Biochemist: Which surface does this nanobody cover on its target, a DUF2255 family protein from Aeromicrobium?

The target sequence is: MSSENTTLVDEAGRSDEVTISGVGQPPDQVPIWIVKSGNDLYVRSYRGPTGRWYRRVREAGQAMLGIGGRQLEVRVEPVGDHDQAAINAAYVHKYGHYGPAYIGPMTSEDVVSTTLRLVPQ

The starting nanobody is: QVQLVESGGGLVQAGDSLRVSCAGSGFTFSETDMGWFRQAPGKEREFVASISYRGSTDYADSVRGRFTISRDNAESMMYLQMNSLKPEDTAVYYCAAGISDYPTFTGPRHVEYWGQGTQVTVSS

Computed backbone of the complex, before any changes:
């Protein structure tokens, strides 16, 4: 992974939100939560499996992340059930200060099922 | 066109109750996170209460236990029942519709559409 990509991954992990859009499409400016766990980035669809950005990105297998005005192309990989404990902990650590009304949905079963690992290209 | 129309504001005495309402049109109400903000003269617009599209609620600490947010998706209506009103609750109350697909509704930057506001005045 390039040093520029490593910097963007670290920046995304510290940013309260990033934007996500389709590669080669007009920027969608969809704000989303993002976490870093280990050296990897993870996102979840607030709307669960029916989220429009999630379905588009999942079908395409790739996305563009907007991070502090910069763009990072990523490949997306669904995450299995057994990998979720550390990712859930990352969400609670980063966003738990908002309180249970906001962090609760983002760790609920239907939202957890949408977890995508983002791999910089 | 999206419209949010508040009603039910008025002048009441401290300790009274009041219910304000918001009618939403031009969007899929049942799939939209909704909330109330308020603005007193000379102050910034502040969060009061929210209700997610799934019915989960949140409240500002200053109103928790006194105010109740609710929604009626069949009628595209949201309500704020305000009990034990205090002079400090005096403000214009704004109906707010949240940005689609975003999990937090904690500040004005996460509001996509605003209503015109309804005045609530609580005298001592």
């Amino acid at each position: 992974m390039s040093s520029e990509n490593t910097t963007l991954v670290d920046e995304a992990g510290r940013s309260d939100e990033v934007t996500i859009s389709g590669v080669g499409q007009p920027p969608d400016q969809v704000p989303i939560w993002i976490v870093k766990s280990g050296n990897d980035l993870y996102v979840r669809s607030y709307r669960g499996p029916t989220g429009r950005w999630y379905r588009r990105v999942r079908e395409a297998g790739q996305a563009m992340l907007g991070i502090g005005g910069r763009q990072l192309e990523v490949r997306v990989e669904p995450v299995g059930d057994h990998d979720q404990a550390a990712i859930n902990a990352a969400y609670v650590h980063k966003y738990g200060h908002y309180g249970p009304a906001y962090i609760g949905p983002m760790t609920s079963e239907d939202v957890v099922s949408t977890t995508l690992r983002l791999v910089p290209q | 066109q999206v419209q949010l129309v508040e009603s039910g504001g008025g002048l009441v005495q401290a300790g009274d109750s009041l219910r304000v309402s918001c009618a939403g049109s031009g969007f899929t109400f049942s799939e939209t996170d909704m909330g109330w903000f308020r603005q007193a003269p000379g102050k910034e617009r502040e969060f009061v209460a929210s209700i997610s599209y799934r019915g989960s609620t949140d409240y500002a600490d200053s109103v928790r236990g006194r105010f109740t947010i609710s929604r009626d998706n069949a009628e595209s209506m949201m309500y704020l029942q305000m009990n034990s009103l205090k002079p400090e609750d005096t403000a214009v109350y704004y109906c707010a519709a949240g940005i689609s697909d975003y999990p937090t509704f904690t500040g004005p930057r996460h509001v996509e559409y605003w209503g015109q506001g309804t005045q609530v005045t609580v005298s001592s």

Structural biologist: It covers a strand and loops bearing target Pro31, Trp33, Tyr46 and Arg47, plus a helical patch around target Tyr102. The structures are computed, and each mutation's effect is read from those predictions rather than measured. Numbering is sequential along each chain, without an antibody scheme, and both chains have a Tyr102.

Biochemist: Call the best design so far the template. Does mutating binder His110 to Lys weaken binding?

Structural biologist: Yes, the variant is predicted to bind less well. This CDR3 histidine only grazes target Glu17, whereas lysine forms a salt bridge with target Asp16. Nearby binder residues gain contacts too, but binder Asp58 loses target Tyr102 and binder Thr104 loses target Tyr98, which may outweigh the gains.

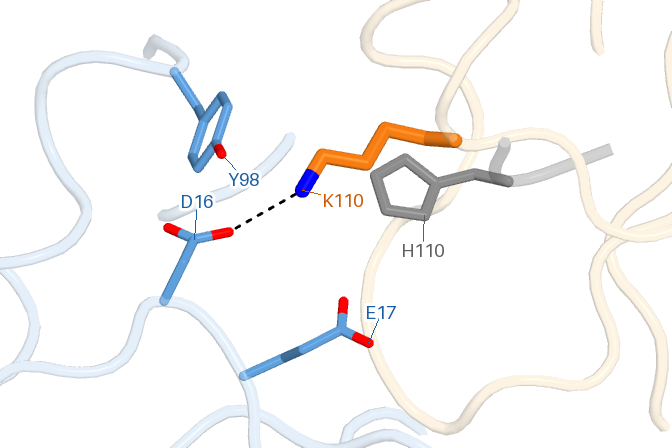
Binder His110 to Lys near target Asp16, Glu17 and Tyr98, with the old side chain gray, the new one orange and target residues blue. In every panel, a dashed line is a polar contact in that particular model; only those that persist from model to model count as bonds in the text.

Biochemist: Is binder Tyr53 to Asp, together with Thr106 to Gly, worth synthesizing for tighter binding?

Structural biologist: No, predicted binding is far worse. In the template, Tyr53 in CDR2 lies against target Tyr46 and Arg47, and Thr106 in CDR3 against target Tyr102. The variant cannot be placed reliably, so its contacts are unknown. Lost packing is a plausible cause, but neither mutation can be blamed alone.

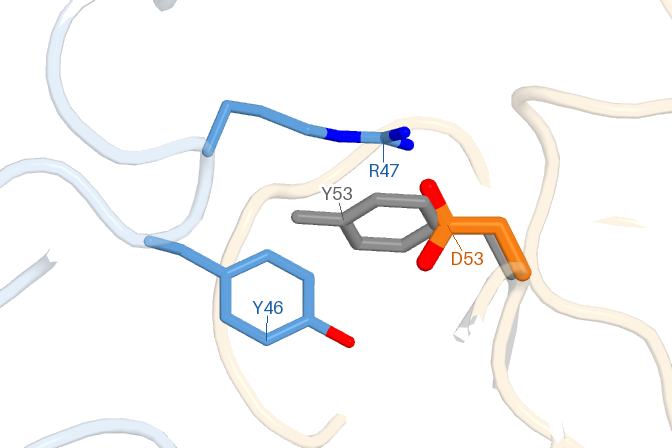
Binder Tyr53 to Asp, laid onto the template's pose, with target Tyr46 and Arg47.

Biochemist: How do you rate binder Tyr53 to Phe combined with Ser56 to Asp?

Structural biologist: Most likely beneficial, by the prediction, and this becomes the template. Phenylalanine keeps the ring against target Tyr46 and Arg47. Also in CDR2, Asp56 rests on target Ala101, which serine only brushes, and binder Arg54 gains contact with target Pro105. This variant doesn't separate the two mutations' contributions.

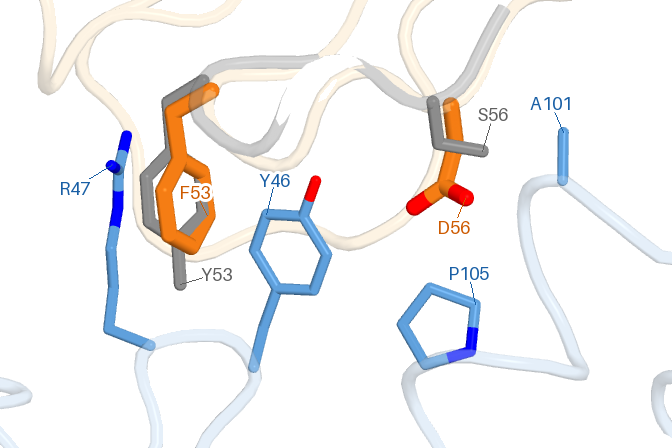
Binder Tyr53 to Phe and Ser56 to Asp, with target Tyr46, Arg47, Ala101 and Pro105.

Biochemist: Would the binder lose grip with Ile99 to Thr?

Structural biologist: No, its grip is expected to tighten, so Thr99 is carried forward. In the current template this CDR3 isoleucine has no consistent partner, and threonine just reaches target Arg47. Binder His110 gains contact with target Pro31, while binder Asp101 loses its packing against target Arg47 and binder Tyr102 its hydrogen bond to target Glu17. These mixed changes don't clearly explain the gain.

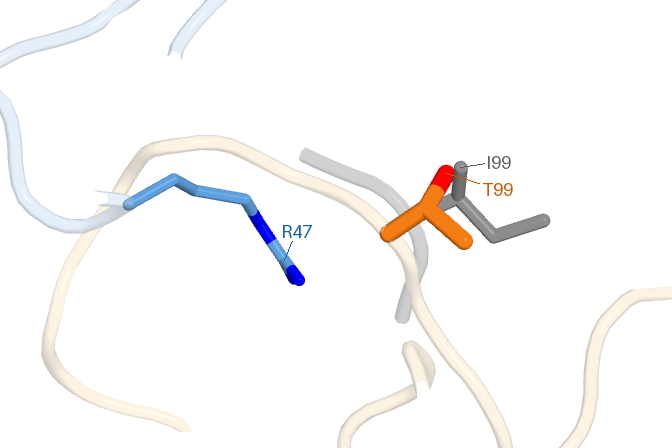
Binder Ile99 to Thr, with target Arg47.

Biochemist: Where does binder Glu112 to Asp stand relative to the template?

Structural biologist: About level in predicted binding, so Glu112 stays. Neither acid engages the target steadily from this CDR3 position, which probably explains why shortening it matters little.

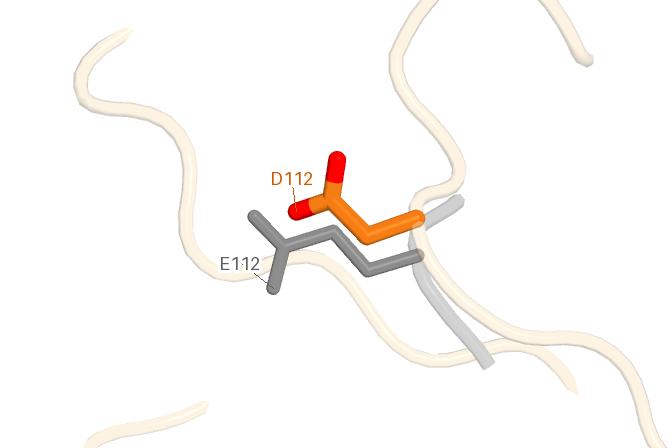
Binder Glu112 to Asp, with no target residue close enough to draw.

Biochemist: Does changing binder Phe53 back to Tyr weaken binding?

Structural biologist: Yes, predicted binding drops, and Phe53 stays. Both rings lie against target Tyr46 and Arg47, so this variant isolates the hydroxyl. It may be costly to accommodate a polar group there, though the contacts show no reason.

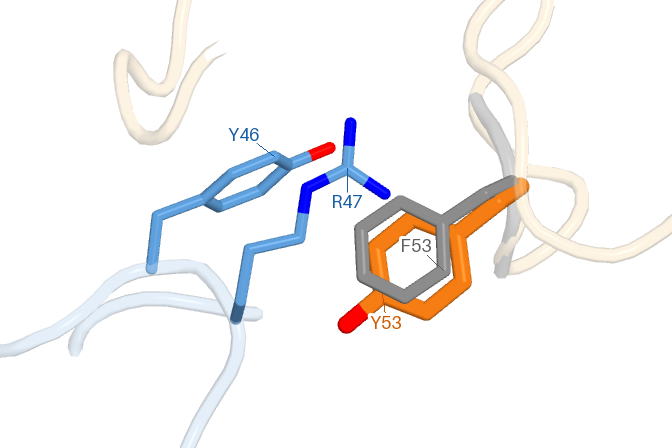
Binder Phe53 to Tyr, with target Tyr46 and Arg47.

Biochemist: Is binder Ser50 to Trp worth making?

Structural biologist: No, it is predicted to bind far worse. The small CDR2 serine hydrogen-bonds to target Tyr102. Tryptophan loses that bond and only skims the tyrosine, and binder Thr106 loses contact with it too. The bulky ring probably disturbs the fit around it.

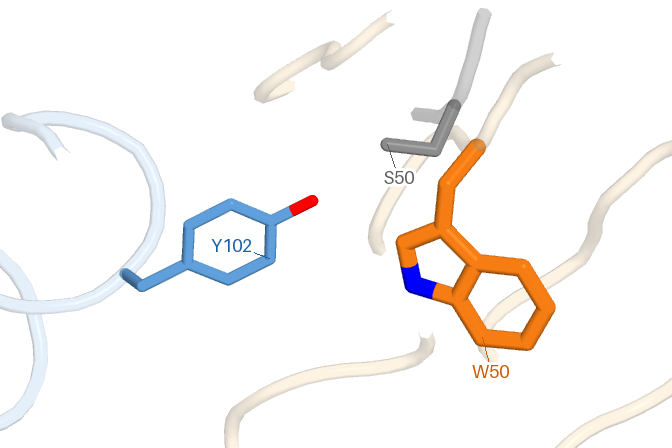
Binder Ser50 to Trp, with target Tyr102.

Biochemist: How would you rate binder Tyr102 to Pro?

Structural biologist: Most likely very harmful to predicted binding. This CDR3 tyrosine spans target Glu17, Pro31, Ile32 and Trp33, and hydrogen-bonds to the last. Proline instead meets target Trp33, Tyr46 and Tyr102. Its neighbors gain contacts, but binder Ser50 and Asp58 lose their hydrogen bonds to target Tyr102. Removing the broad ring and constraining the backbone seems to rearrange the loop.

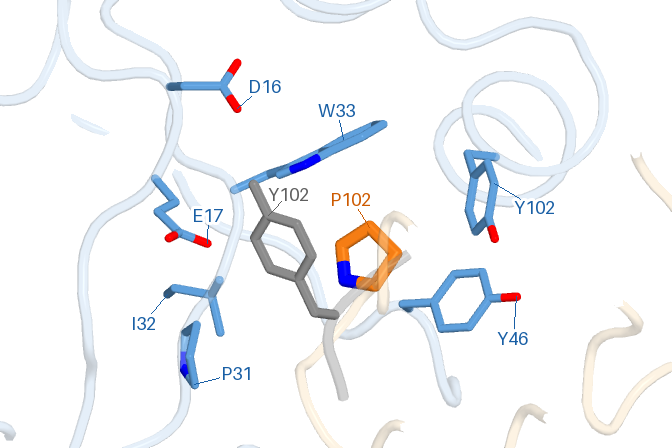
Binder Tyr102 to Pro, with target residues including Glu17, Pro31, Trp33, Tyr46 and Tyr102.

Biochemist: Would binder Asp33 to Asn loosen the grip?

Structural biologist: No, the modelled grip stays about the same, and Asp33 remains. In CDR1, asparagine preserves the hydrogen bond to target Tyr46, but gives up packing against it and a salt bridge with target Arg47. Binder Asp101 regains contact with that arginine. The charge at binder position 33 appears dispensable.

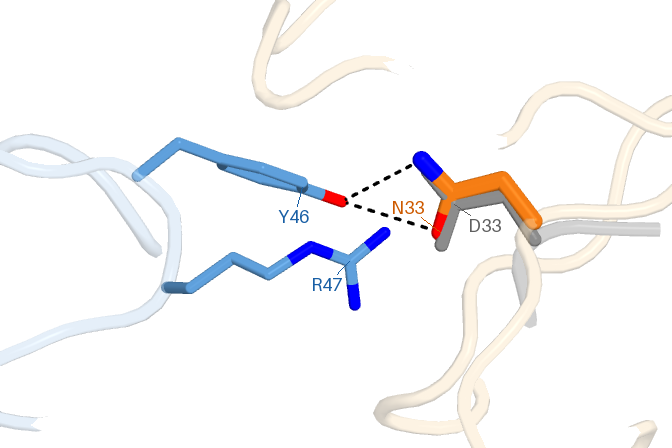
Binder Asp33 to Asn, with target Tyr46 and Arg47.

Biochemist: Where does binder Pro103 to Leu stand?

Structural biologist: Far behind the template in predicted binding. Both residues sit against target Trp33, Tyr46 and Met106, but with leucine, binder Asp58 loses its hydrogen bond to target Tyr102. Proline's compact ring may suit these aromatic neighbors while holding CDR3 in shape.

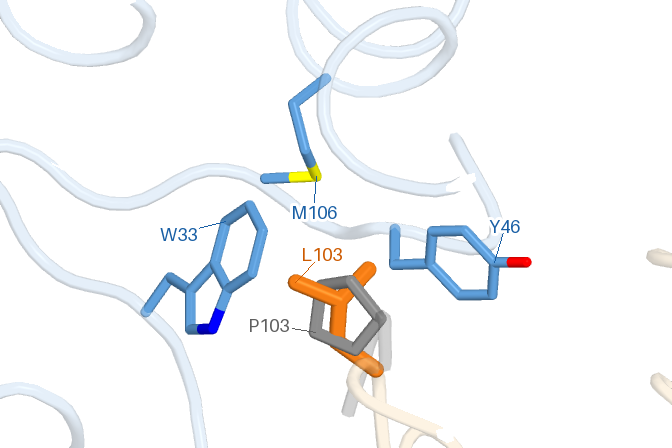
Binder Pro103 to Leu, with target Trp33, Tyr46 and Met106.

Biochemist: Does the variant with binder Glu31 to Gln bind less well?

Structural biologist: Yes, according to the prediction. This CDR1 position keeps its backbone hydrogen bond to target Arg47, so the contacts don't explain the drop. Longer-range attraction between the acid and that arginine is one possibility.

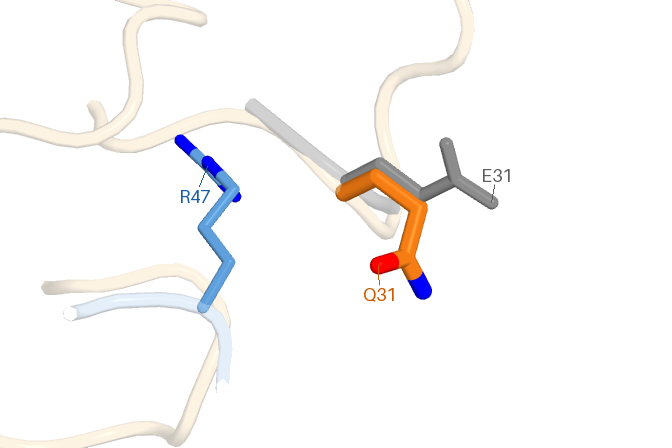
Binder Glu31 to Gln, with target Arg47.

Biochemist: Is binder Thr57 to Tyr worth synthesizing?

Structural biologist: Probably not, as computed binding looks unchanged, so Thr57 stays. Either CDR2 residue only brushes target Ala101, and the larger ring finds no new partner.

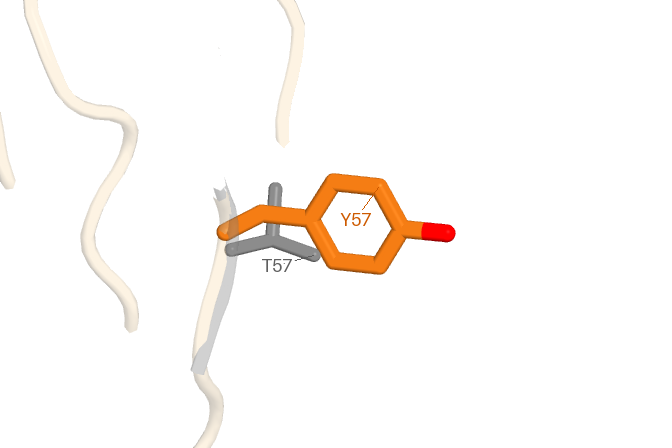
Binder Thr57 to Tyr, with no target residue close enough to draw.

Biochemist: What is your rating of binder Gly98 to Lys?

Structural biologist: Most likely beneficial in the prediction, and Lys98 joins the template. Glycine lightly touches target Arg47, and lysine is just as peripheral to target Tyr46. Elsewhere in CDR3, Thr99 and Phe105 gain backbone hydrogen bonds to target Arg47 and Tyr102, respectively, and binder Asp101 settles against that arginine. Binder Tyr102 loses its hydrogen bond to target Trp33. The benefit may be indirect, through the loop's shape.

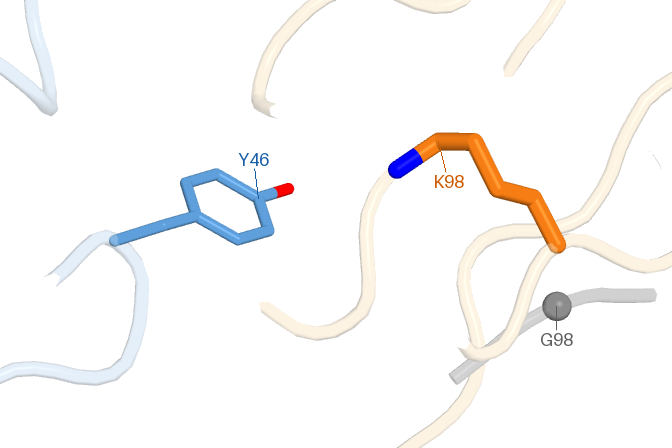
Binder Gly98 to Lys, with target Tyr46.

Biochemist: Would binder Thr106 to Asp cost any grip?

Structural biologist: No, the expected grip is about the same, so Thr106 stays. Both residues lean on target Tyr102, suggesting that either short polar side chain serves. Binder Tyr102 regains its hydrogen bond to target Trp33, without evident benefit.

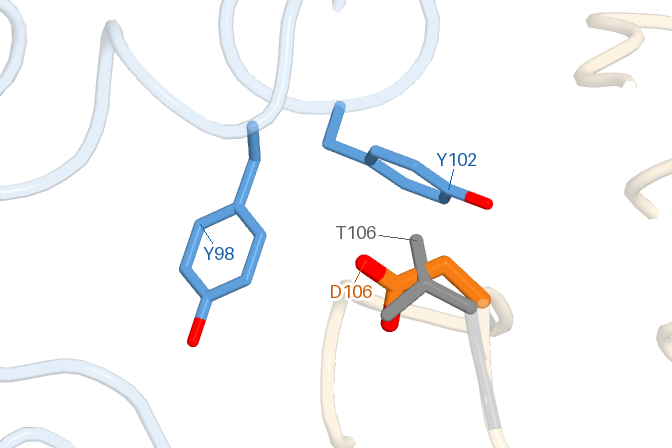
Binder Thr106 to Asp, with target Tyr98 and Tyr102.

Biochemist: How does binder Pro103 to Met compare with the template?

Structural biologist: Its predicted binding falls far behind. Methionine keeps proline's partners and adds target Tyr102. Among other shifts, however, binder Ser50 and Tyr102 lose hydrogen bonds to target Tyr102 and Asp16, respectively, and binder Lys98 approaches the like-charged target Arg47. As with leucine, a longer, flexible hydrophobe seems unable to replace proline's shape.

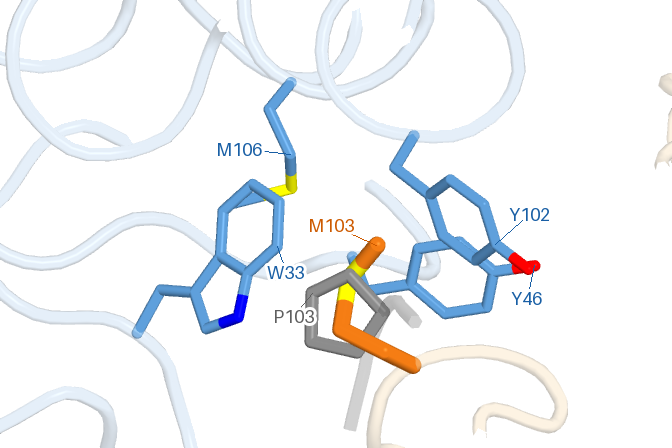
Binder Pro103 to Met, with target Trp33, Tyr46, Tyr102 and Met106.

Biochemist: Does binder Asp33 to Tyr weaken binding?

Structural biologist: Yes, the predicted loss is large. Tyrosine still lies against target Tyr46 but loses the hydrogen bond to it, although binder Tyr102 gains one to target Trp33. Since asparagine is tolerated, this position probably needs a short hydrogen-bonding side chain.

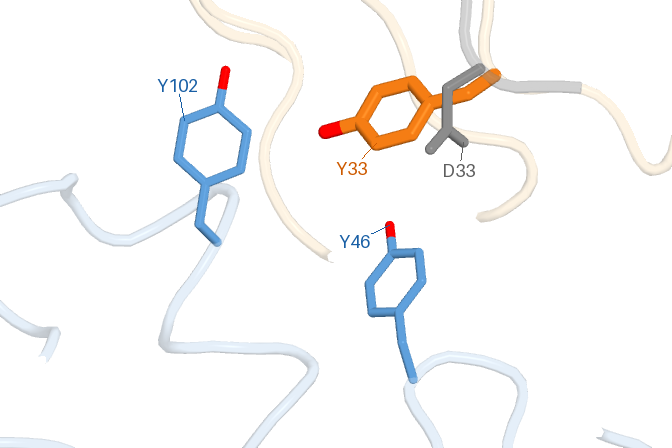
Binder Asp33 to Tyr, with target Tyr46 and Tyr102.

Biochemist: Which design comes out best overall?

Structural biologist: The one carrying Tyr53 to Phe, Ser56 to Asp, Gly98 to Lys and Ile99 to Thr. It is predicted to bind far better than the starting nanobody, with a confidently modelled interface.

Its sequence is: QVQLVESGGGLVQAGDSLRVSCAGSGFTFSETDMGWFRQAPGKEREFVASISFRGDTDYADSVRGRFTISRDNAESMMYLQMNSLKPEDTAVYYCAAKTSDYPTFTGPRHVEYWGQGTQVTVSS

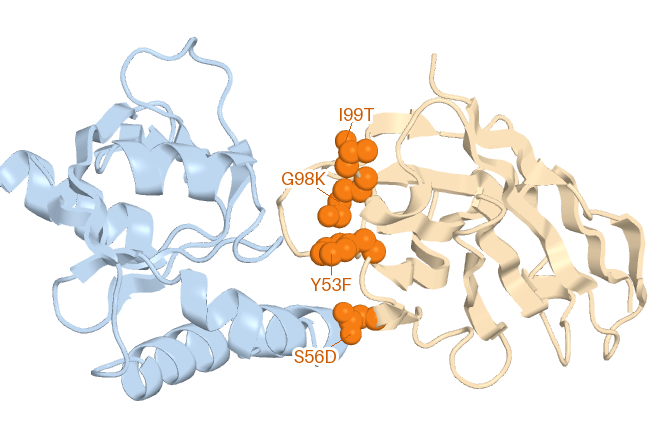
The final complex, with the target pale blue, the binder pale orange and side chains that differ from the start as orange spheres.

Biochemist: So what does this target want from a binder?

Structural biologist: The predictions favor a CDR3 with a broad aromatic Tyr102 across target Pro31 to Trp33, followed by a compact Pro103 against target Trp33, Tyr46 and Met106. They favor short hydrogen-bonding partners for the target's tyrosines: binder Asp or Asn at 33 for target Tyr46, and binder Ser50, alongside Asp58, for target Tyr102. Near target Tyr46 and Arg47, they prefer binder Phe53, an acidic Glu31, Lys98 and Thr99, the last two perhaps acting indirectly. Binder Asp56 is retained, but its own contribution is unknown.

Binder positions 57, 106 and 112 tolerate the single mutations tried, without gain. In the binder, avoid bulky rings at 33 and 50, proline at 102 and long hydrophobes at 103, and be wary of any new contact that costs the hydrogen bonds to target Tyr102.